# Fitting a minibinder to a greasy helical surface

A protein surface rich in aromatic and aliphatic side chains poses a problem of fit. A binder has to cover the oily groups without crowding them, while accommodating the amides and charges around them. Our target, a bacterial HTH iclR-type domain-containing protein, offers such a site, and we start from a helical minibinder of 86 residues.

Target sequence: MDSKNKIKDNENFSSGFYDWAIFLINFYQRINKRLGLDFESFLILQVVVSYNVYLMNKNKKLSLESLSFEFEKSSNAEFLNNSKLTVTSISSSLNIPRETVKRKVLFLQNKNYLTINPDKTIQISKNYTNIFPSFASGTTLDLARLLQRWDKKNIITKFLNLEI

Starting binder: MTIRELAEAFLDELEAAFEENGLDISLMDSDNPSDEDFVKAFEIFSEALVKFFSEHLADIEDPEDYLMEFFDIFFELYRERVRERR

Folding the sequences together gives this model.
């Protein structure tokens, strides 16, 4: 059987983009509604979260290399691994102007999501650890729904077979 | 701007983004794209969508219903534009 013809008969590839768009917008909306953040502030927060996860896993010899590939290509993930987390390092990692990062880090501290230490390094506050599970569960459910819709449309196999 | 005008503006911006990458917007409706084209189509779409949402749609009060209508219109316009190229 020609797999190309079978894909064409059962495939609705453009509507797979529709499902993806809904997932992305729901994710952005969840950030705004559940965290009270714009996306730039969220990205800054997530850099700090990722750094804290890295530090926690470093002493347990857990590997992040399989997941860090995209960070190395799109951000200076190696820089984050080897340096103290500051306004300047976040600015470089996200390609967001330093003054913008500074304002948003202060905003995040005022929301009690981040703490700025006396030495100017930045870390996750305990308040965020209380909020994260609810935020994460909503995102996980949306991801499950996206994957189910893509599977029904026969798109999921293409993703699973991508040569990374 | 009306929701249809916004959807057409997004389609125009998306098509320009595909062309800037040497690709045709019909790639999103391809039956069997190469792995490289498949990944690139999702990259281009996602980048354009995030930018457009930030610029035009971030202030919408009831976004779920609005966005469903927006994308229904967008994909109607998309299919028309792809048909016109055949």

All structures and effects on binding here are computed, and none is measured in a laboratory. Each step mutates the baseline, meaning the best binder so far.

## 1. D29N and L49F

The binder's Asp29 hydrogen-bonds to target Ser14, and its Leu49 rests against target Ala21, Leu24 and Ile25. With D29N and L49F, the complex is predicted to be less stable, so the baseline stays. The variant has no reliable placement on the target. A phenyl ring may be too bulky for position 49, though the lost charge at 29 could also matter.

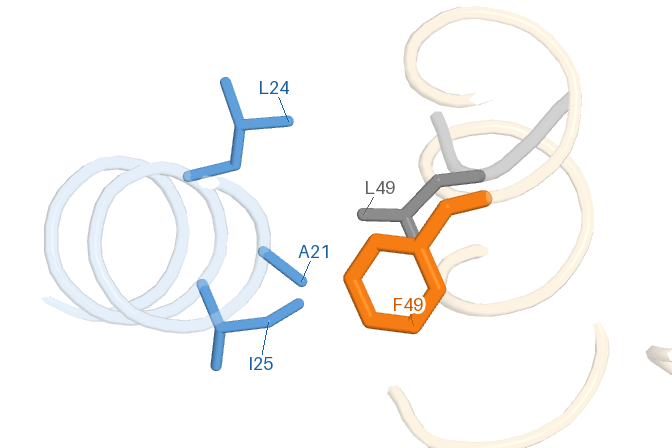
L49F beside target Ala21, Leu24 and Ile25, with the old side chain gray, the new one orange and target residues blue. Here and below, any dashes link polar atoms that lie close in one sampled model; the discussion ignores those that don't recur across predictions.

## 2. F38D and V39Q

Binder Phe38 nestles among target Phe13, Lys158, Phe159 and Leu162, and binder Val39 also touches Leu162. Compared with the baseline, the binder carrying F38D and V39Q loses predicted affinity and is dropped. Its pose is uncertain, plausibly because polar groups give up water at a cost that this oily patch cannot repay.

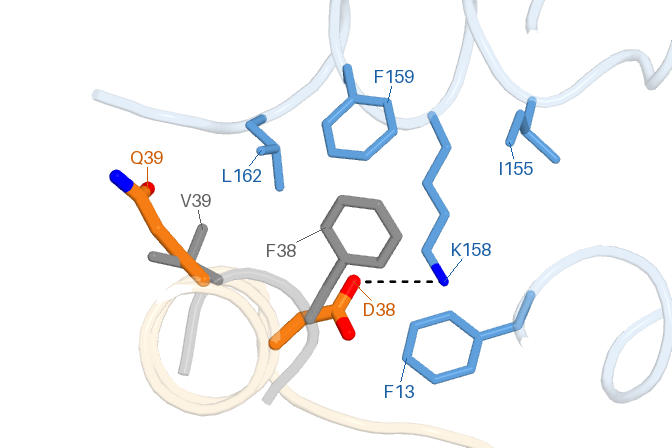
F38D and V39Q with target Phe13, Lys158, Phe159 and Leu162.

## 3. F53Y and M68R

Binder Phe53 lies against target Ile25 and Tyr28, while binder Met68 grazes target Tyr18. According to the model, F53Y with M68R greatly increases binding, and this becomes the baseline.

Tyr53 keeps the ring's packing and adds hydrogen bonds to target Gln29 and Asn32. Arg68 sits near target Arg149, a seemingly unfavorable pairing of like charges. The new hydroxyl is the likelier explanation, but neither mutation is tested alone.

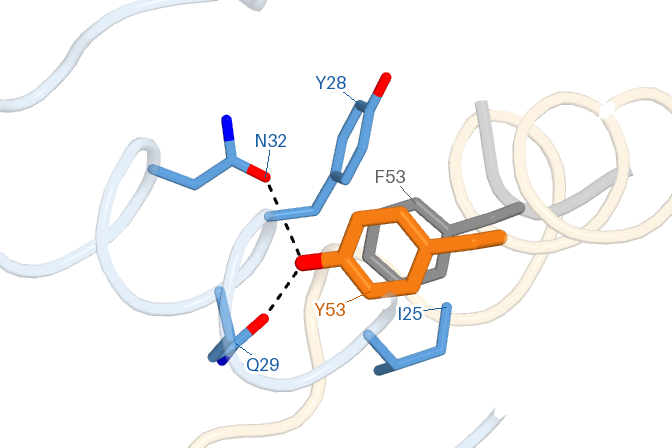
F53Y with target Ile25, Tyr28, Gln29 and Asn32.

## 4. D31S and F71N

Binder Asp31, in a loop, brushes target Asp9, and binder Phe71 covers target Tyr18, Ala21, Ile22 and Ile25. The D31S/F71N variant's affinity is estimated to be lower than the baseline's, and it is set aside.

Ser31 makes no lasting contact. Asn71 hydrogen-bonds to the Tyr18 backbone and still touches Tyr18 and Ile22, but loses Ala21 and Ile25. The bond probably cannot replace the ring's coverage.

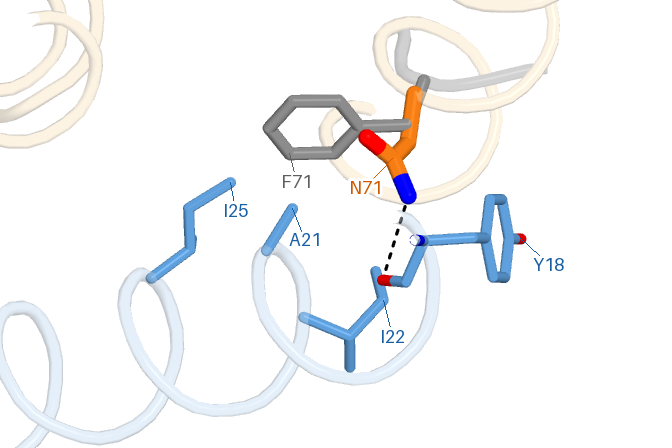
F71N with target Tyr18, Ala21, Ile22 and Ile25.

## 5. D29E and N32I

Binder Asp29 now only skims target Phe13 and Ser14, and binder Asn32 has no steady partner. If the binder acquires D29E and N32I, the complex is expected to be less stable, so neither is kept. Glu29 skims the same residues and Ile32 finds no partner either, leaving the decline unexplained.

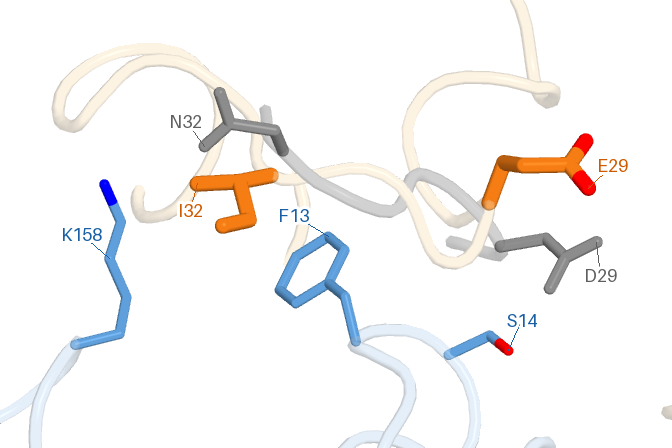
D29E and N32I with target Phe13, Ser14 and Lys158.

## 6. D31H and S46L

Binder Asp31 lightly touches target Asp9, while binder Ser46, on helix 3, hydrogen-bonds to target Trp20. Against the baseline, D31H with S46L shows a large loss of predicted affinity and is discarded. No dependable pose emerges. Leucine cannot make serine's hydrogen bond and may crowd the indole, although His31 could share responsibility.

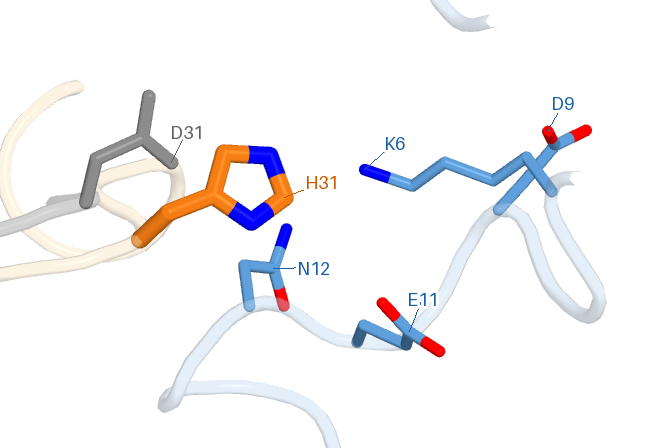
D31H with target Lys6, Asp9, Glu11 and Asn12.

## 7. Y53F, L57I and F75L

Binder Tyr53 packs against target Ile25 and Tyr28 and bonds to Gln29 and Asn32. Binder Leu57 has no steady contact, and binder Phe75 meets target Ser14, Phe17 and Tyr18. The model suggests that Y53F, L57I and F75L together sharply decrease binding, so the baseline stands.

The pose becomes uncertain. Removing the hydroxyl may contribute, but the starting binder docks with Phe53, so the other mutations, perhaps the lost ring at 75, probably matter too.

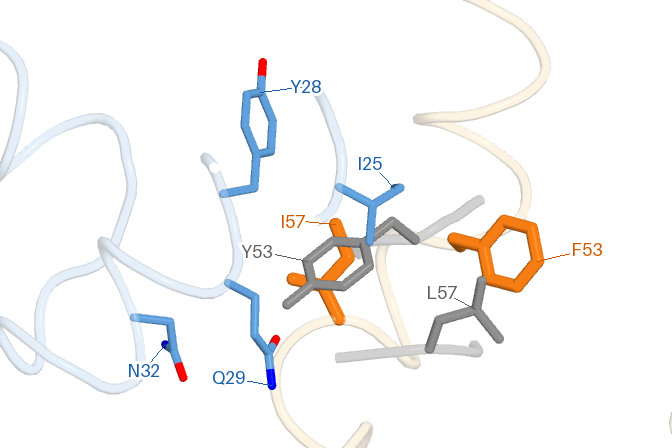
Y53F and L57I with target Ile25, Tyr28, Gln29 and Asn32.

## 8. N32M, D35I and V39A

Binder Asn32 has no steady partner. Binder Asp35 and Val39 both touch target Leu162, and Asp35 hydrogen-bonds to the target's Glu163 backbone. The N32M/D35I/V39A variant's estimated affinity is far below the baseline's, and it goes no further. The model cannot place it with confidence. Losing a polar anchor while trimming the neighboring packing may loosen this end of helix 3.

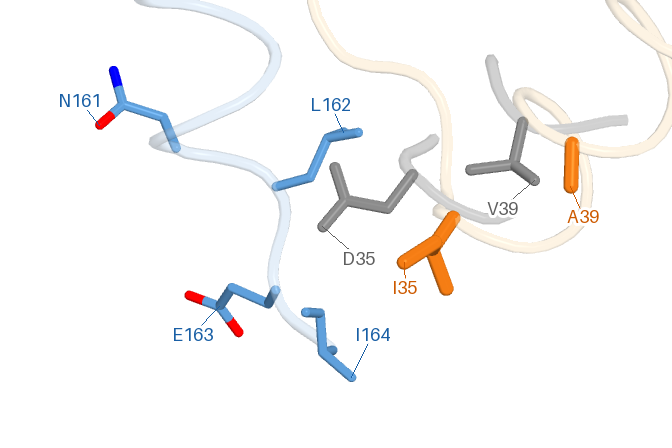
D35I and V39A with target Asn161, Leu162, Glu163 and Ile164.

## 9. L49V and P63V

Binder Leu49 contacts target Ala21 and Ile25, and binder Pro63 contacts target Gln29. Given L49V and P63V, the complex is predicted to be more stable, and both join the baseline.

The smaller Val49 keeps its partners and also touches target Leu24. Val63 still meets Gln29, while binder Leu67 picks up target Ile22. Less bulk at 49 may let the helices settle closer, consistent with step 1, though replacing the proline could also help.

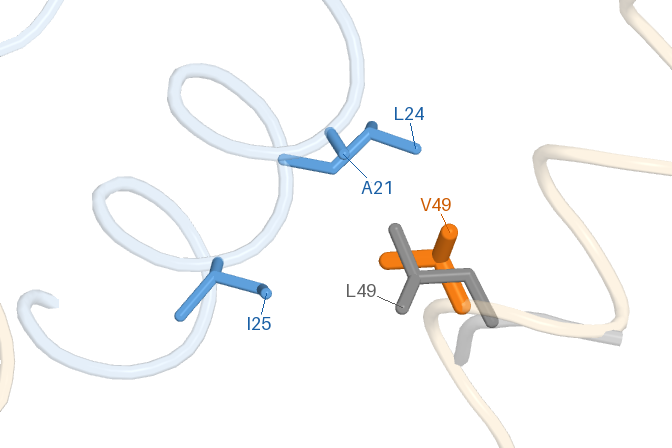
L49V with target Ala21, Leu24 and Ile25.

## 10. F42L and F75M

Binder Phe42 sits among target Phe17, Trp20, Trp150 and Phe159, and binder Phe75 leans on target Ser14 and Tyr18. Relative to the baseline, F42L with F75M loses computed affinity and is not adopted.

Leu42 no longer reaches Trp150 or Phe159, and Met75 only grazes Ser14. Binder Pro33 gains target Phe13, but this apparently does not offset two missing rings.

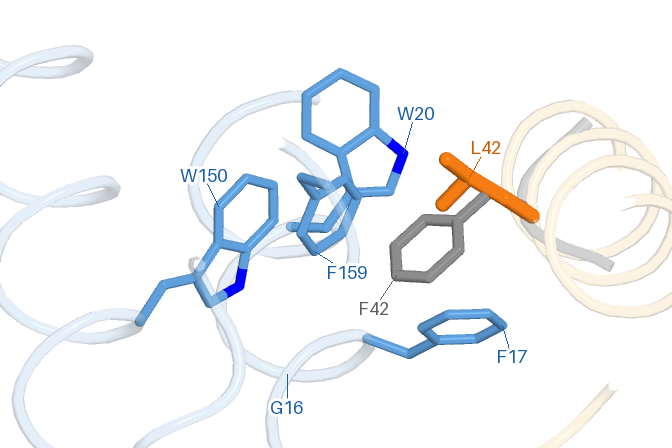
F42L with target Phe17, Trp20, Trp150 and Phe159.

## 11. V50M and F75Y

Binder Val50 touches target Tyr28, and binder Phe75 touches target Ser14 and Tyr18. In the model, V50M with F75Y leaves binding essentially unaffected, so the baseline remains.

Met50 still meets Tyr28. Tyr75 shifts to target Asn12 and Phe13, hydrogen-bonding to the Asn12 backbone. The new contacts may simply balance those given up.

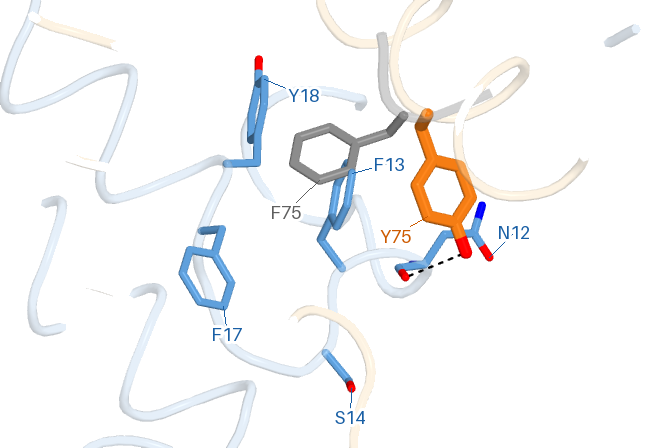
F75Y with target Asn12, Phe13, Ser14, Phe17 and Tyr18.

## 12. S26A, A58K and L67A

Binder Ser26 has no steady contact, the backbone of binder Ala58 hydrogen-bonds to target Lys33, and binder Leu67 packs against target Ile22 and Ile25. The S26A/A58K/L67A variant's estimated affinity exceeds the baseline's, and all three carry forward.

Ala26 stays off the interface, Lys58 adds a backbone bond to target Asn32, and Ala67 retains only Ile25. Nearby, binder Val63 gains Ile25, Glu64 gains Ile22, and Tyr53 renews its bond to target Gln29. Shrinking position 67 may let helix 4 sit more snugly, but the contributions cannot be separated.

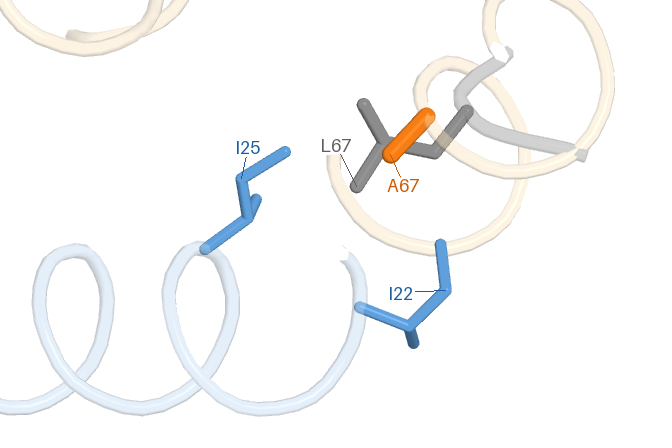
L67A with target Ile22 and Ile25.

## 13. V50S and F71A

Binder Val50 rests on target Tyr28, and binder Phe71 spans target Tyr18, Ala21 and Ile25. With V50S and F71A, the modelled complex is less stable, and both are left behind.

Ser50 keeps Tyr28, but Ala71 reaches only Tyr18. Binder Val49 also loses target Ala21, and binder Glu64 loses target Asn26. As in step 4, removing the ring at 71 is the likely cost.

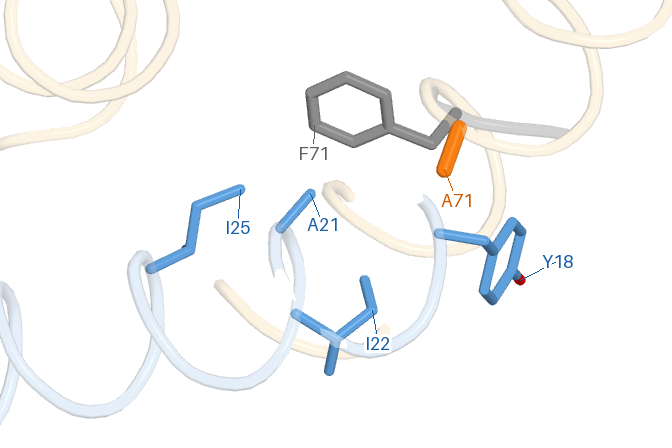
F71A with target Tyr18, Ala21, Ile22 and Ile25.

## 14. Y53T, K58Y and I60Y

Binder Tyr53 packs against target Tyr28 and Gln29 and bonds to Gln29 and Asn32. In the following loop, Lys58 makes backbone bonds to target Asn32 and Lys33, and Ile60 makes one to Gln29. Compared with the baseline, Y53T/K58Y/I60Y shows reduced predicted affinity and is not retained.

Thr53 keeps only Tyr28, Tyr58 has no steady contact, and Tyr60 merely brushes Gln29 and Lys33. Farther off, binder Phe38 loses target Leu162. The dismantled hydrogen-bond network probably explains the decline.

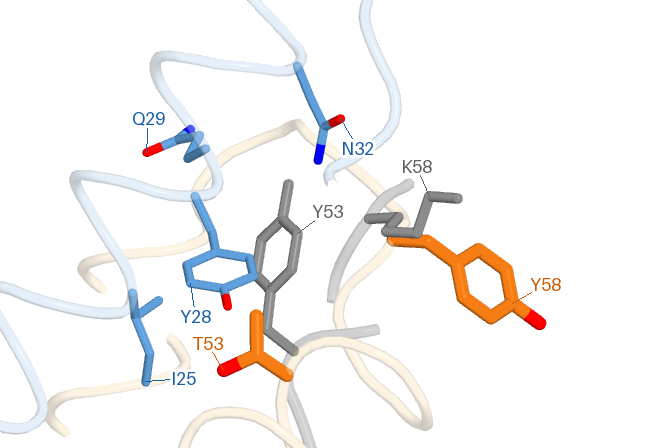
Y53T and K58Y with target Ile25, Tyr28, Gln29 and Asn32.

## 15. D35L and F45V

Binder Asp35 forms a salt bridge with target Lys158, touches Leu162 and bonds to the Glu163 backbone, despite that residue's like charge. Binder Phe45 covers target Phe17, Trp20 and Ala21. According to the model, D35L with F45V decreases binding, leaving the baseline unchanged.

Leu35 keeps only Leu162, and Val45 only Phe17. Binder Pro33 and Tyr53 lose their bonds to target Lys158 and Gln29, respectively, and binder Val39 loses Leu162. Both the missing charge and the missing ring could contribute.

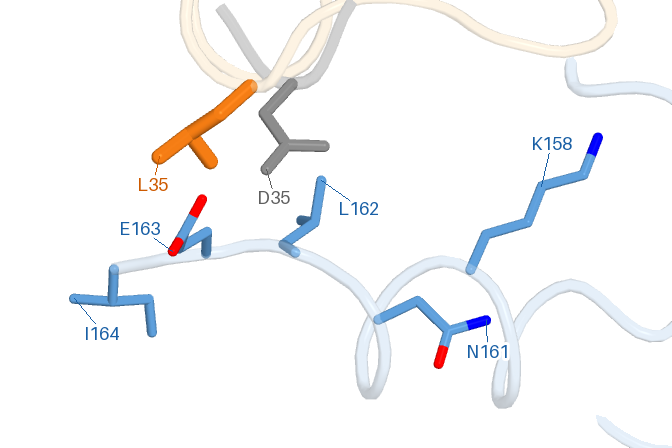
D35L with target Lys158, Asn161, Leu162 and Glu163.

## What this target wants

The best design comes from step 12 and carries S26A, L49V, F53Y, A58K, P63V, L67A and M68R. It is predicted to bind far better than the start, with a confidently modelled interface.

Final binder: MTIRELAEAFLDELEAAFEENGLDIALMDSDNPSDEDFVKAFEIFSEAVVKFYSEHLKDIEDVEDYAREFFDIFFELYRERVRERR

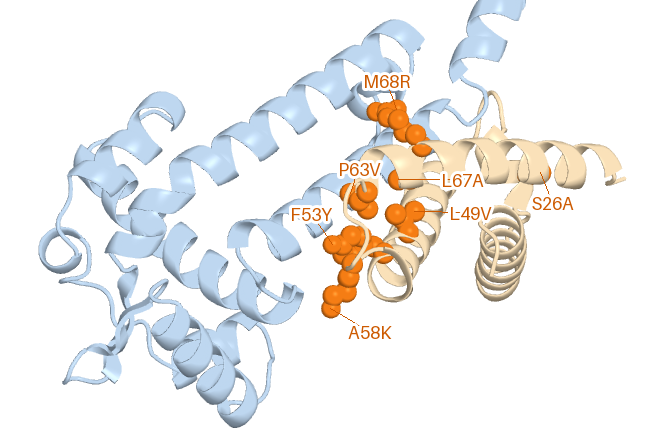
The final complex, with the target pale blue, the binder pale orange and side chains that differ from the start as orange spheres.

The predictions favor an aromatic core, though every mutation was judged alongside others. Binder Phe38, Phe42 and Phe45 cover the patch formed by target Phe17, Trp20, Trp150, Phe159 and Leu162, while binder Phe71 and Phe75 flank target Tyr18. Tyrosine also appears acceptable at 75. Facing target Ile25, compact side chains are favored: valine at binder positions 49 and 63, and alanine at 67.

The favored polar groups have specific partners. Binder Asp35 pairs with target Lys158, Ser46 with target Trp20, and Tyr53 with target Gln29 and Asn32, supported by backbone bonds from binder positions 58 and 60.

The predictions argue against replacing the core rings with smaller or polar groups, adding bulk at 49, or trading the polar anchors at 35 and 46 for hydrophobic side chains.